# Fitting a nanobody to an EthD domain

Let's begin with the surface our binder covers. It lies on an EthD domain-containing protein from Mycobacteriales, and it has two parts: a helical stretch, where a tryptophan and a valine sit among polar and acidic residues, and a neighbouring loop that offers an aspartate and exposed backbone.

Here is the target: MSAAVLFAWSSPTSQETDAEFNQWYDTVHAPQVKEAIGTEVRLNRYLLSEPNADNAATVPRYLAVYEFSDTDVATAHAALMGAFKGRKFDMSPTIDSKAGSMQWYTPVQ

And here is the starting binder, a nanobody of 114 residues: QVQLVESGGGLVQAEGSLRLSCLVSGDIGIVNILGWYRQAPGKQREFVARIFSSNPPRYADSVRGRFTISKDNSKKTLYLQMGSLQPEDTAVYYCRLRGYGVYWGQGTQVTVSS

Predicted starting complex, target first:
């Protein structure tokens, strides 16, 4: 059972960069996130699917759900920020640097 | 199947220069990070330099200003130009690729004599 969960939102810069963005996310970024946290991490990725076409985004939006079993939010967040400060991440030019967000959760039960 | 083959290591006197090469073969994909790591005797393998996409190259603080990483896509070769070499740079140097997976070369020995 996960002790902490990270919701990490991200988007490519455009439809045209979508394929390269996802390859980078899966082959470079996600592995570097897992390395930075250093505990067992389960990752699932989702594409935002807006049922109301009037609300559909013009650029794909993705959610990465990272689940941790051996750490708490404070420790995992510190490890992630330390890796950013240590320049452990290789960021693709295909990610929209203005569109991301992160939220942290703990289990209710 | 991805293969990385380093060459260009050897013995060099302090303050000398040496250029390492890494020949890259196989399907590495359009998204990949190429880099150099090194391991001195009795120490952990450490990052030296890496290239990703059009981003500026990144260097370990200990080599910044002395080493230059570059690549030649037509020759499928990654280079490390090492200048102002010191005995502390003595190590086995490894080429590394992160792409569909993580791949390492066999390493090439660099020995800097005082």
């Amino acid at each position: 059972m996960s002790a902490a969960v990270l919701f990490a939102w991200s988007s490519p810069t455009s439809q045209e960069t979508d394929a390269e963005f996802n390859q980078w996310y899966d082959t470079v970024h996600a592995p570097q996130v897992k390395e930075a946290i250093g505990t067992e991490v389960r990752l699932n990725r989702y594409l935002l699917s807006e049922p109301n076409a009037d609300n559909a985004a013009t650029v794909p939006r993705y959610l990465a759900v990272y689940e941790f079993s051996d750490t708490d939010v404070a420790t995992a967040h510190a490890a992630l920020m330390g890796a950013f400060k240590g320049r452990k991440f290789d960021m693709s030019p295909t990610i929209d640097s203005k569109a991301g967000s992160m939220q942290w959760y703990t289990p209710v039960q | 199947q991805v293969q990385l083959v380093e060459s260009g290591g050897g013995l060099v006197q302090a303050e000398g220069s040496l250029r390492l090469s890494c020949l890259v073969s196989g399907d590495i994909g359009i998204v990949n990070i190429l880099g150099w790591y090194r391991q001195a005797p009795g120490k952990q393998r450490e990052f030296v330099a890496r290239i990703f996409s059009s981003n500026p190259p990144r260097y370990a603080d200990s080599v910044r200003g002395r080493f230059t990483i570059s690549k030649d896509n037509s020759k499928k070769t990654l280079y490390l130009q090492m200048g102002s070499l010191q005995p502390e740079d003595t190590a086995v140097y490894y080429c590394r690729l992160r792409g569909y997976g993580v791949y390492w070369g066999q390493g090439t020995q660099v020995t800097v004599s005082s």

Numbering runs sequentially along each chain, without an antibody scheme. All three of the nanobody's recognition loops take part at the outset. In CDR1, Val31 rests against target Gln23 and Trp24, and Ile33 against target Val28 and Asp90. In CDR2, Phe52 spans helix and loop, while Arg50, Asn55 and Arg58 form hydrogen bonds to the target loop's backbone. In CDR3, Arg98 pairs with target Glu35.

Every structure and binding effect we discuss is computed rather than measured. Each variant makes substitutions in the best binder so far, which I'll call the parent sequence.

## 1. p.Val31Leu + p.Arg50His

Probably, p.Val31Leu + p.Arg50His leaves the binder holding the target less tightly, according to the prediction. In the parent sequence, Val31 sits against the target helix, and Arg50 forms a salt bridge with target Asp90 and a hydrogen bond to the backbone of target Arg87. The variant cannot be placed reliably. Leucine may crowd the helix, and histidine is shorter than arginine and mostly uncharged, but we can't separate their effects. We keep neither.

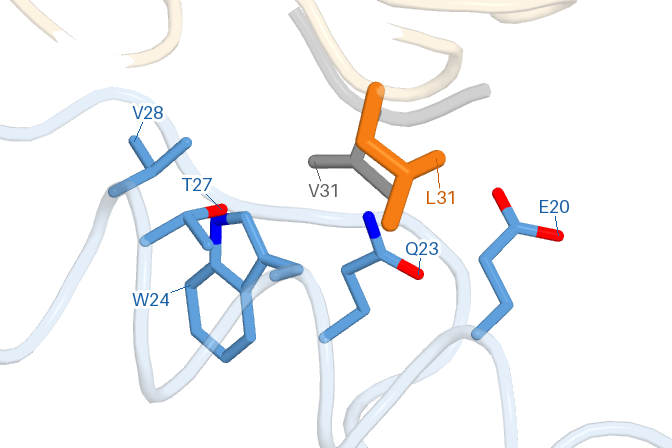
The p.Val31Leu site near target Gln23, Trp24 and Thr27, with the old side chain in gray, the new one in orange and target residues in blue. These views use one predicted model apiece and draw its polar contacts as dashes; the text goes by what most predictions agree on, which may be fewer bonds.

## 2. p.Arg98Trp

What p.Arg98Trp produces is weaker predicted binding. Arg98, in CDR3, offers a positive charge to target Glu35. Tryptophan replaces it with a rigid, neutral ring system, and no dependable model of the complex emerges. Losing the salt bridge is a plausible cause, though the bulk may also matter. Arginine stays.

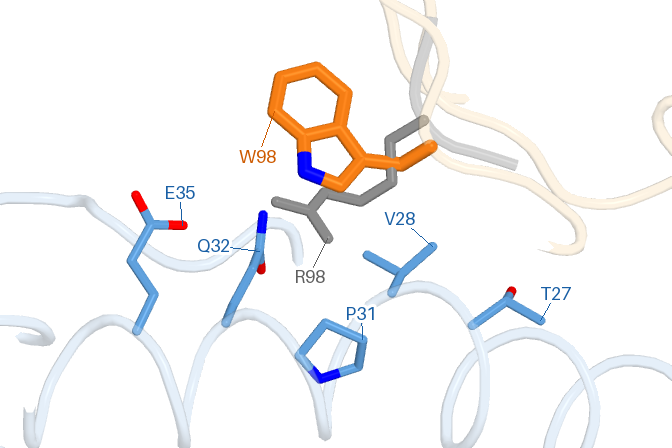
The p.Arg98Trp site with target Val28, Pro31, Gln32 and Glu35.

## 3. p.Arg58Phe + p.Gly99Tyr

The bottom line on p.Arg58Phe + p.Gly99Tyr is greatly improved predicted binding. In CDR2, Arg58 gives up its hydrogen bonds to the backbone of target Arg87 and Phe89, and phenylalanine finds no lasting partner. In CDR3, where glycine only grazes target Thr27, tyrosine now lies against it.

Other binder residues respond. Tyr100 settles against target Asp26, and the backbones of Tyr100 and Val31 both gain hydrogen bonds to target Thr27. Meanwhile, Arg50 loses its packing against target Asp90, and Asn55 its bond to target Met91. My reading is that a better fit on the helix outweighs losses on the loop, although neither substitution can claim the credit alone. Both enter the parent sequence.

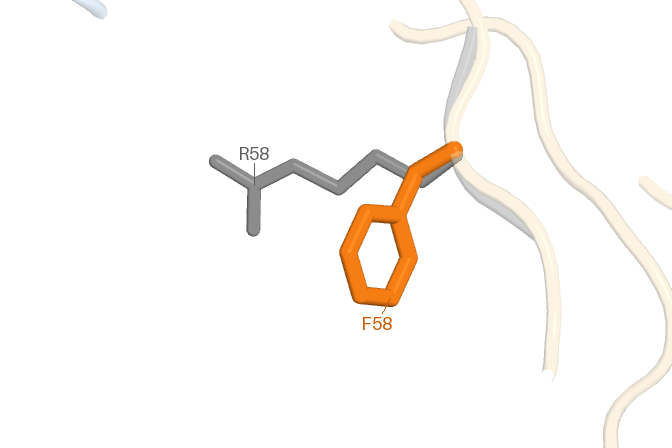
The p.Arg58Phe site, with the old binder laid onto the new pose and no target residue near enough to draw.

## 4. p.Ile33Leu + p.Ser54Asn

The binder bearing p.Ile33Leu + p.Ser54Asn is expected to stick to the target less well than the parent sequence. Leucine in CDR1 meets the same target residues as isoleucine, Val28 and Asp90, while asparagine in CDR2 loses serine's faint touch on target Glu20.

But the whole binder shifts. Arg50 gains contacts on the target loop and Val31 reaches target Glu20, at the cost of Val31's hydrogen bond to target Thr27 and the packing of Tyr99 on target Thr27 and Tyr100 on target Asp26. That trade seems unfavorable, whichever substitution drives it, and we drop both.

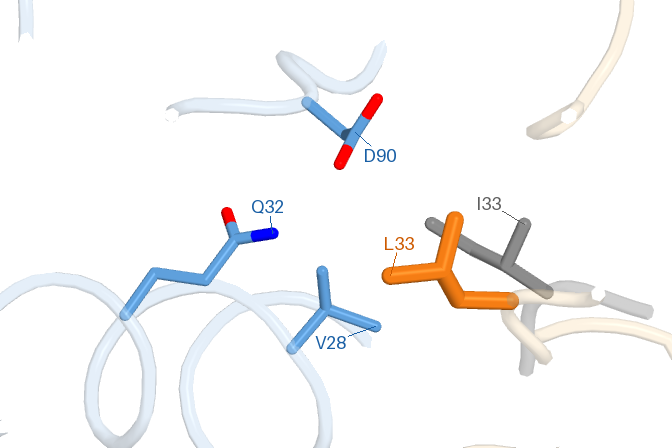
The p.Ile33Leu site beside target Val28, Gln32 and Asp90.

## 5. p.Arg50Lys + p.Tyr100Asn

Variant p.Arg50Lys + p.Tyr100Asn leads to a large loss of predicted affinity. The parent sequence uses Arg50 for the salt bridge to target Asp90, and Tyr100 to cover target Asp26 and Thr27. With no trustworthy structure for the variant, we have only chemistry to go on. Lysine keeps the charge but lacks arginine's broad hydrogen-bonding head, and asparagine has far less packing surface than tyrosine. Either could be responsible, and neither is kept.

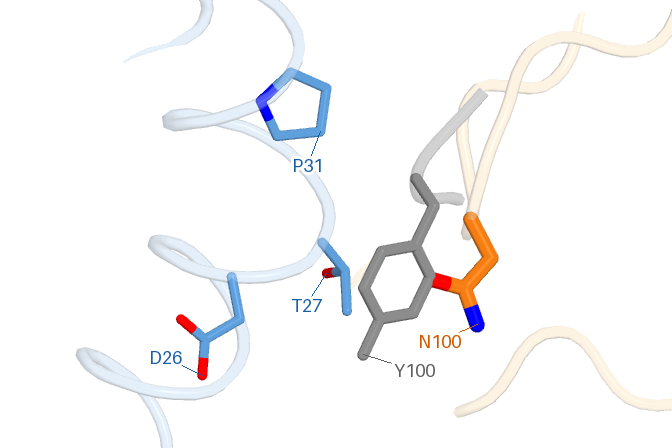
The p.Tyr100Asn site with target Asp26, Thr27 and Pro31.

## 6. p.Val31Thr

In all likelihood, p.Val31Thr leaves the modelled binder attached far less tightly. Valine presents its methyl groups to target Gln23 and Trp24 while its backbone bonds to target Thr27. Threonine is nearly the same shape, with a hydroxyl replacing one methyl, yet the binder's position becomes uncertain. I infer that a polar group is costly to bury beside that tryptophan. Valine remains.

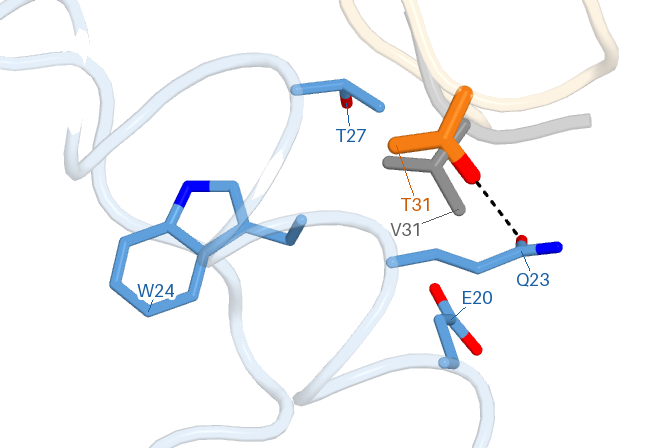
The p.Val31Thr site among target Glu20, Gln23, Trp24 and Thr27.

## 7. p.Val31Ala + p.Tyr99Asp

What we get from p.Val31Ala + p.Tyr99Asp is much weaker computed binding. Ala31 still touches target Gln23 and Trp24, and the binder gains hydrogen bonds to target Gln23 and Glu20. Asp99 bonds to target Thr27 through its backbone, but the tyrosine's packing is gone. So are Arg98's salt bridge, Tyr100's contact with target Asp26 and its backbone bond to target Thr27.

Aspartate may be unwelcome beside an already acidic helix, and alanine may underfill its site. Notice that new hydrogen bonds need not mean a better design. The parent sequence stands.

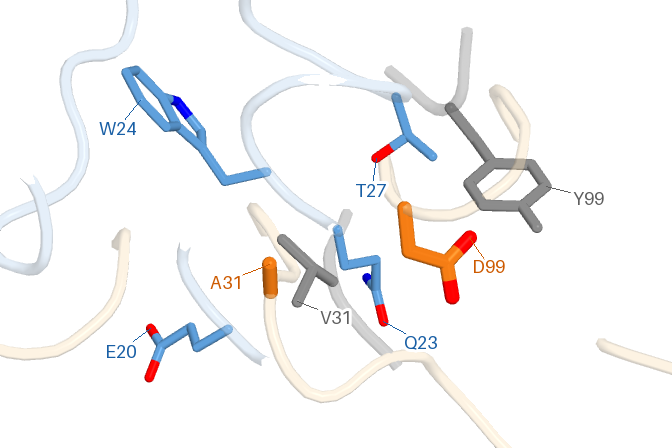
The p.Val31Ala + p.Tyr99Asp sites with target Glu20, Gln23, Trp24 and Thr27.

## 8. p.Phe52Asn + p.Tyr100His

The verdict on p.Phe52Asn + p.Tyr100His is far poorer predicted binding. Phe52, in CDR2, nestles among target Trp24, Asp90, Met91 and Ser92, and Tyr100, in CDR3, lies along the helix. Both become smaller and more polar, and the calculation finds no convincing arrangement. Lost packing is a reasonable explanation, though we can't divide it between the sites. We discard the pair.

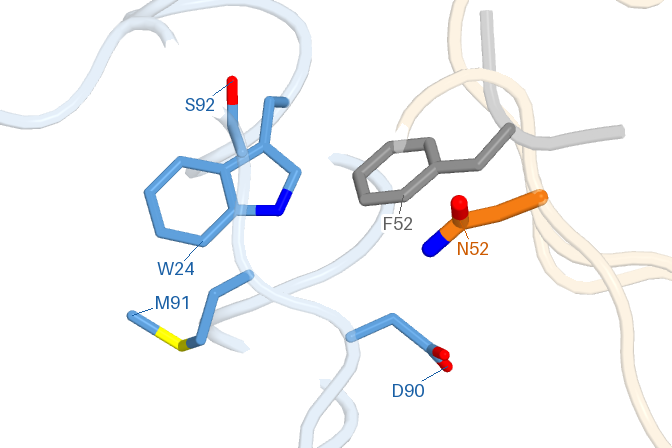
The p.Phe52Asn site with target Trp24, Asp90, Met91 and Ser92.

## 9. p.Ile33Val

The binder carrying p.Ile33Val is predicted to stick far better than the parent sequence. This CDR1 side chain loses a single carbon and still touches target Val28 and Asp90. The gains appear in CDR2: Arg50 recovers its packing against target Asp90 and its bond to the backbone of target Arg87, and Asn55 again bonds to the backbone of target Met91.

Perhaps valine, being smaller than isoleucine or leucine, lets the binder settle onto the loop without leaving the helix. Val33 joins Phe58 and Tyr99 in the parent sequence.

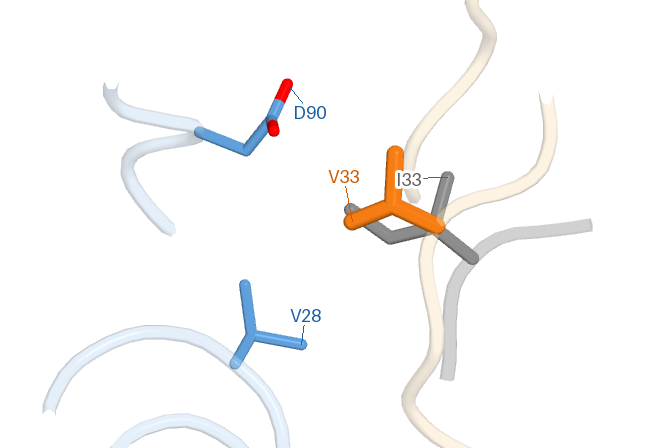
The p.Ile33Val site beside target Val28 and Asp90.

## 10. p.Asn55Val

Variant p.Asn55Val comes out roughly level in predicted affinity. This CDR2 position exchanges a hydrogen bond to the backbone of target Met91 for nonpolar contact with target Pro93. The two seem to be of similar worth, and the parent sequence keeps asparagine.

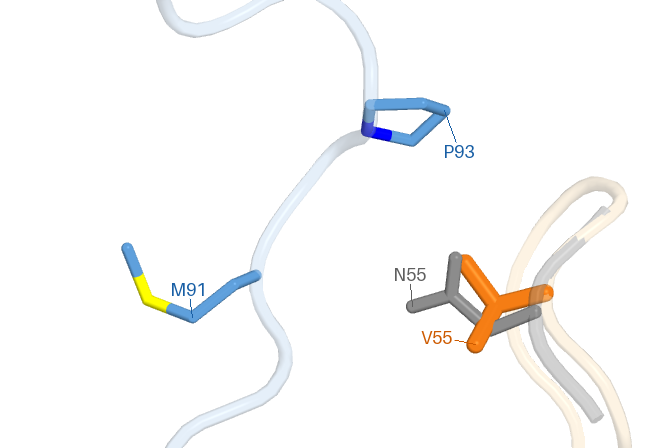
The p.Asn55Val site with target Met91 and Pro93.

## 11. p.Asn55Ile

Probably, p.Asn55Ile leaves the modelled binder holding on about as tightly as before. Like valine, isoleucine forfeits the bond to target Met91 and leans on target Pro93. The extra carbon brings no evident benefit, which suggests a tolerant site. We don't carry it forward.

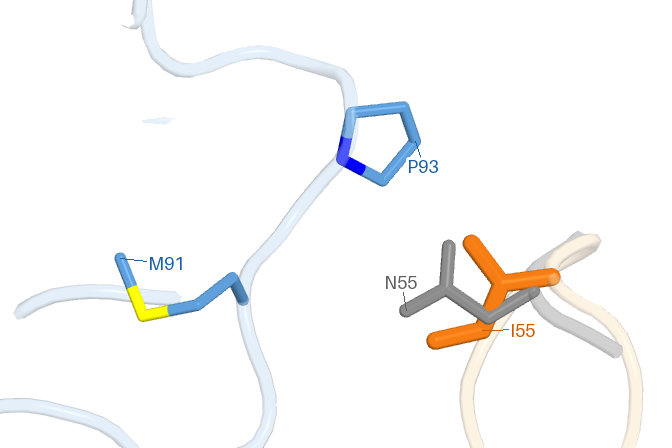
The p.Asn55Ile site with target Met91 and Pro93.

## 12. p.Tyr99Arg

What p.Tyr99Arg produces is much weaker predicted binding. Tyrosine rests on target Thr27, whereas arginine hardly reaches it. You might expect a positive charge to suit an acidic helix, but no new salt bridge appears, and a flexible chain seems a poor replacement for the flat ring. Tyrosine stays.

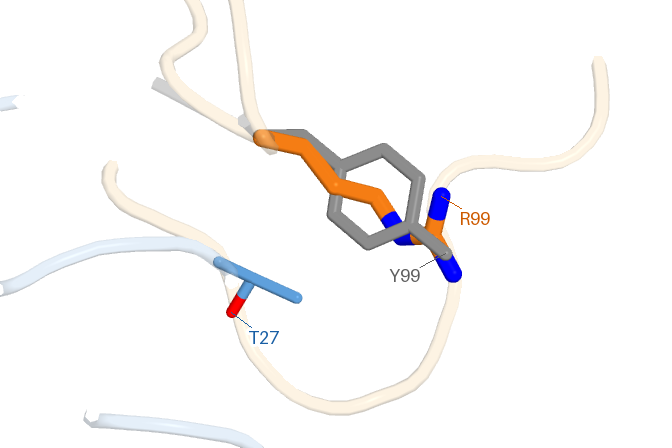
The p.Tyr99Arg site next to target Thr27.

## 13. p.Asn32Tyr + p.Gly101Asp

The bottom line on p.Asn32Tyr + p.Gly101Asp is that computed binding is essentially unaffected. Position 32, in CDR1, only brushes target Val28 with either side chain. Position 101, in CDR3, makes no persistent contact before or after. Both appear peripheral enough to absorb these changes, and the parent sequence is unchanged.

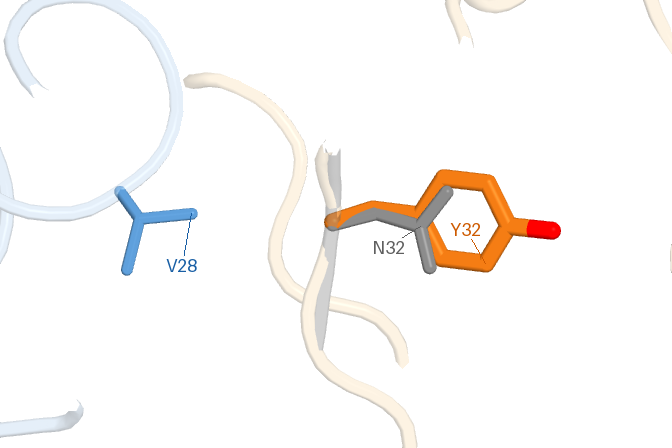
The p.Asn32Tyr site near target Val28.

## 14. p.Phe52Pro

The binder bearing p.Phe52Pro is expected to stick far worse than the parent sequence. Proline keeps contact with target Asp90 but loses target Trp24, Met91 and Ser92. A new salt bridge from binder Arg96 to target Glu35 doesn't make up the difference. Proline is probably too compact to span helix and loop, and it may also strain the CDR2 backbone. We retain phenylalanine.

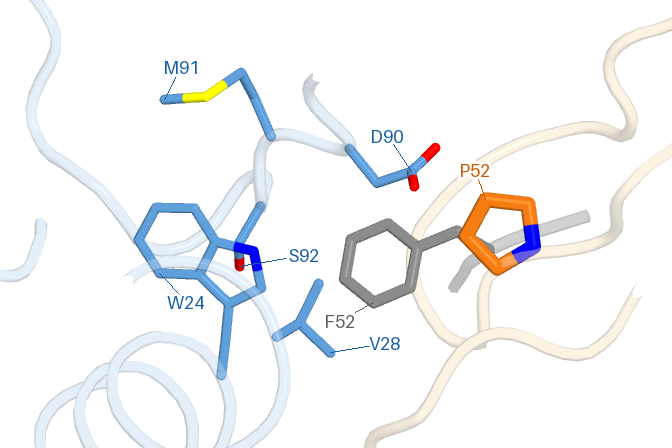
The p.Phe52Pro site among target Trp24, Val28, Asp90, Met91 and Ser92.

## 15. p.Val31Thr + p.Asn55Val

Variant p.Val31Thr + p.Asn55Val brings a steep fall in predicted affinity. Thr31 loses valine's contacts with target Trp24 and Thr27 and merely skims target Gln23, while Val55 again meets target Pro93. The binder moves, picking up CDR2 contacts with target Thr17, Glu20 and Pro93, but Arg50 lets go of target Arg87 and Asp90.

Since p.Asn55Val alone is neutral, and p.Val31Thr alone is very costly in an earlier parent sequence, threonine is the likely cause. Neither is adopted.

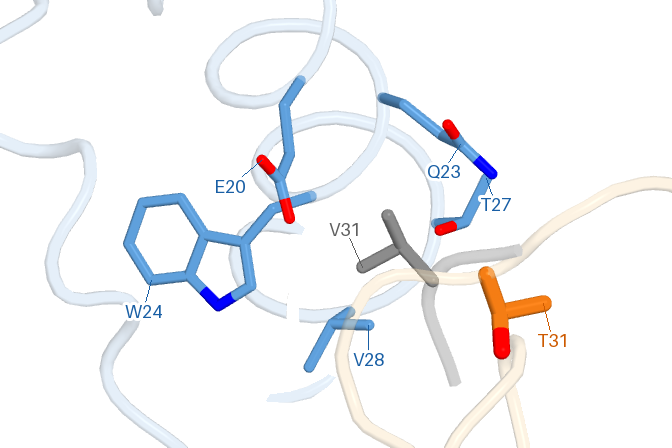
The p.Val31Thr site with target Glu20, Gln23, Trp24, Thr27 and Val28.

## 16. p.Tyr99Met

By the prediction, p.Tyr99Met leaves the binder gripping far less tightly. Methionine makes only glancing contact with target Thr27. Binder Val31 and Tyr100 also lose their backbone bonds to that threonine, and Tyr100 lifts off target Asp26. So a hydrophobic chain alone seems insufficient, and together with the arginine result this points to the shape of tyrosine's ring. We keep Tyr99.

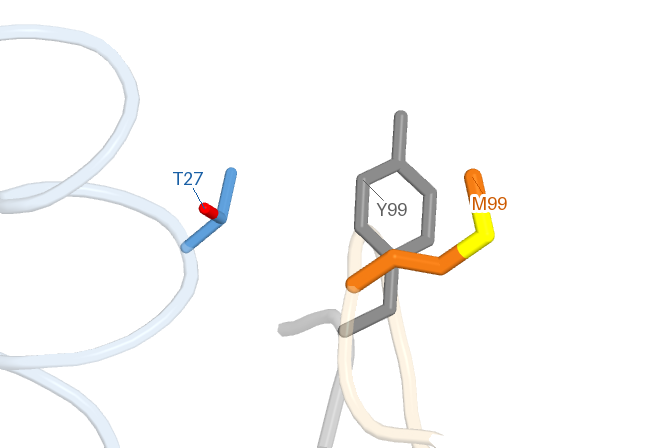
The p.Tyr99Met site next to target Thr27.

## 17. p.Ile30Ser + p.Ser53Gly

What comes of p.Ile30Ser + p.Ser53Gly is nearly unaltered predicted binding. In CDR1, serine turns a marginal contact with target Gln23 into a hydrogen bond. In CDR2, glycine drops slight contacts with target Glu20 and Pro93. Binder Arg96 also pairs with target Glu35. The added contacts bring no clear benefit, possibly because exposed polar groups do just as well with water. The parent sequence stays.

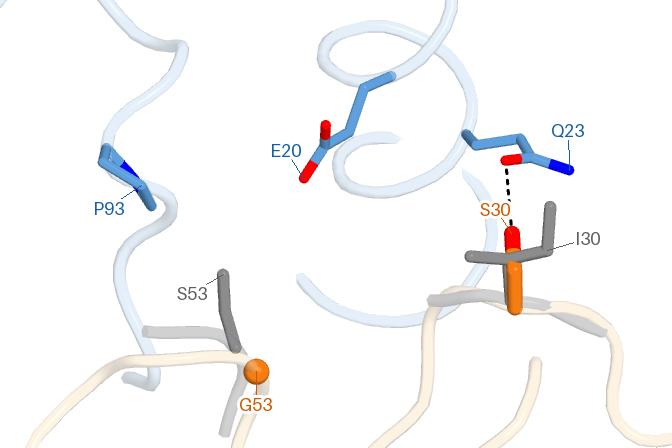
The p.Ile30Ser + p.Ser53Gly sites with target Glu20, Gln23 and Pro93.

## 18. p.Phe52Met + p.Phe58Tyr

The upshot of p.Phe52Met + p.Phe58Tyr is poorer predicted binding. Met52 keeps target Trp24, Asp90 and Ser92, gains target Val28 and loses target Met91. Phe58 lies against target Arg87 in this parent sequence, and tyrosine preserves that contact while adding a hydrogen bond. The contacts alone don't explain the decline. Methionine's flexibility could play a part, but the substitutions are not tested separately. We take neither.

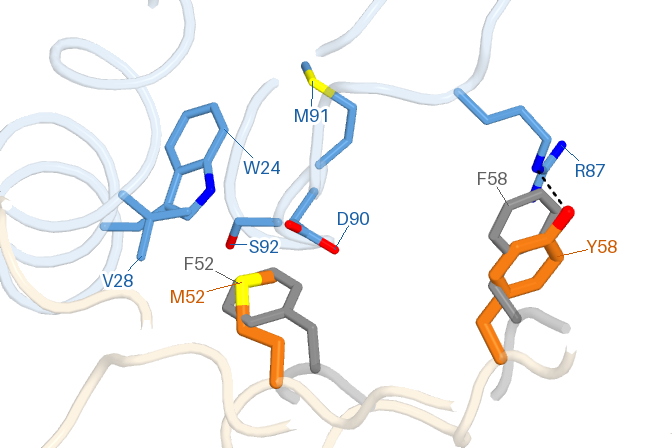
The p.Phe52Met + p.Phe58Tyr sites with target Trp24, Val28, Arg87, Asp90, Met91 and Ser92.

## The resulting design and what the target wants

The best design overall is variant 9, which carries p.Ile33Val + p.Arg58Phe + p.Gly99Tyr relative to the start. It is predicted to bind far better than the starting nanobody, and its interface is modelled with confidence.

Here is its sequence: QVQLVESGGGLVQAEGSLRLSCLVSGDIGIVNVLGWYRQAPGKQREFVARIFSSNPPFYADSVRGRFTISKDNSKKTLYLQMGSLQPEDTAVYYCRLRYYGVYWGQGTQVTVSS

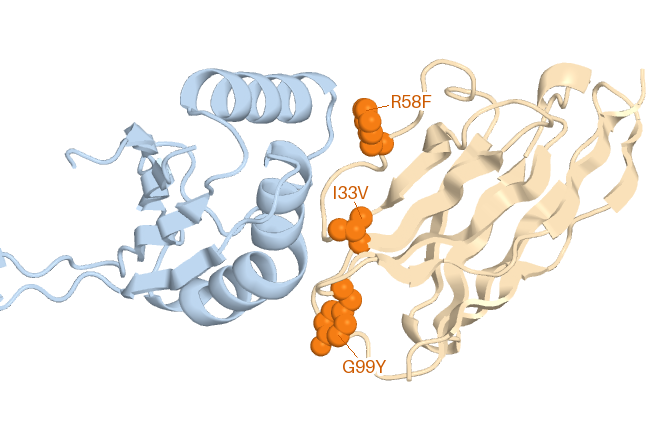
The whole final complex, with the target in pale blue, the binder in pale orange and the side chains that differ from the start as orange spheres.

So what do the predictions favor? Along the helix, they favor a compact, nonpolar valine at binder position 31, against target Gln23 and Trp24. They favor tyrosines at binder positions 99 and 100 around target Thr27, with backbone hydrogen bonds to that residue, although Tyr100 is only ever changed alongside another position.

Between helix and loop, they favor a small valine at binder position 33 and a broad phenylalanine at 52. The target's Asp90 and Glu35 are met by binder arginines at 50 and 98, with the cleaner evidence for 98. Binder Phe58 rests on target Arg87, but its own contribution is unresolved. There is more freedom at binder position 55, which accepts asparagine or a branched hydrophobic residue, and apparently at 30, 32, 53 and 101.

On the binder, the predictions argue against a polar group at 31, proline at 52, tryptophan at 98 and flexible chains in place of the ring at 99. Above all, they favor side chains that let the nanobody sit on the helix and the loop at the same time.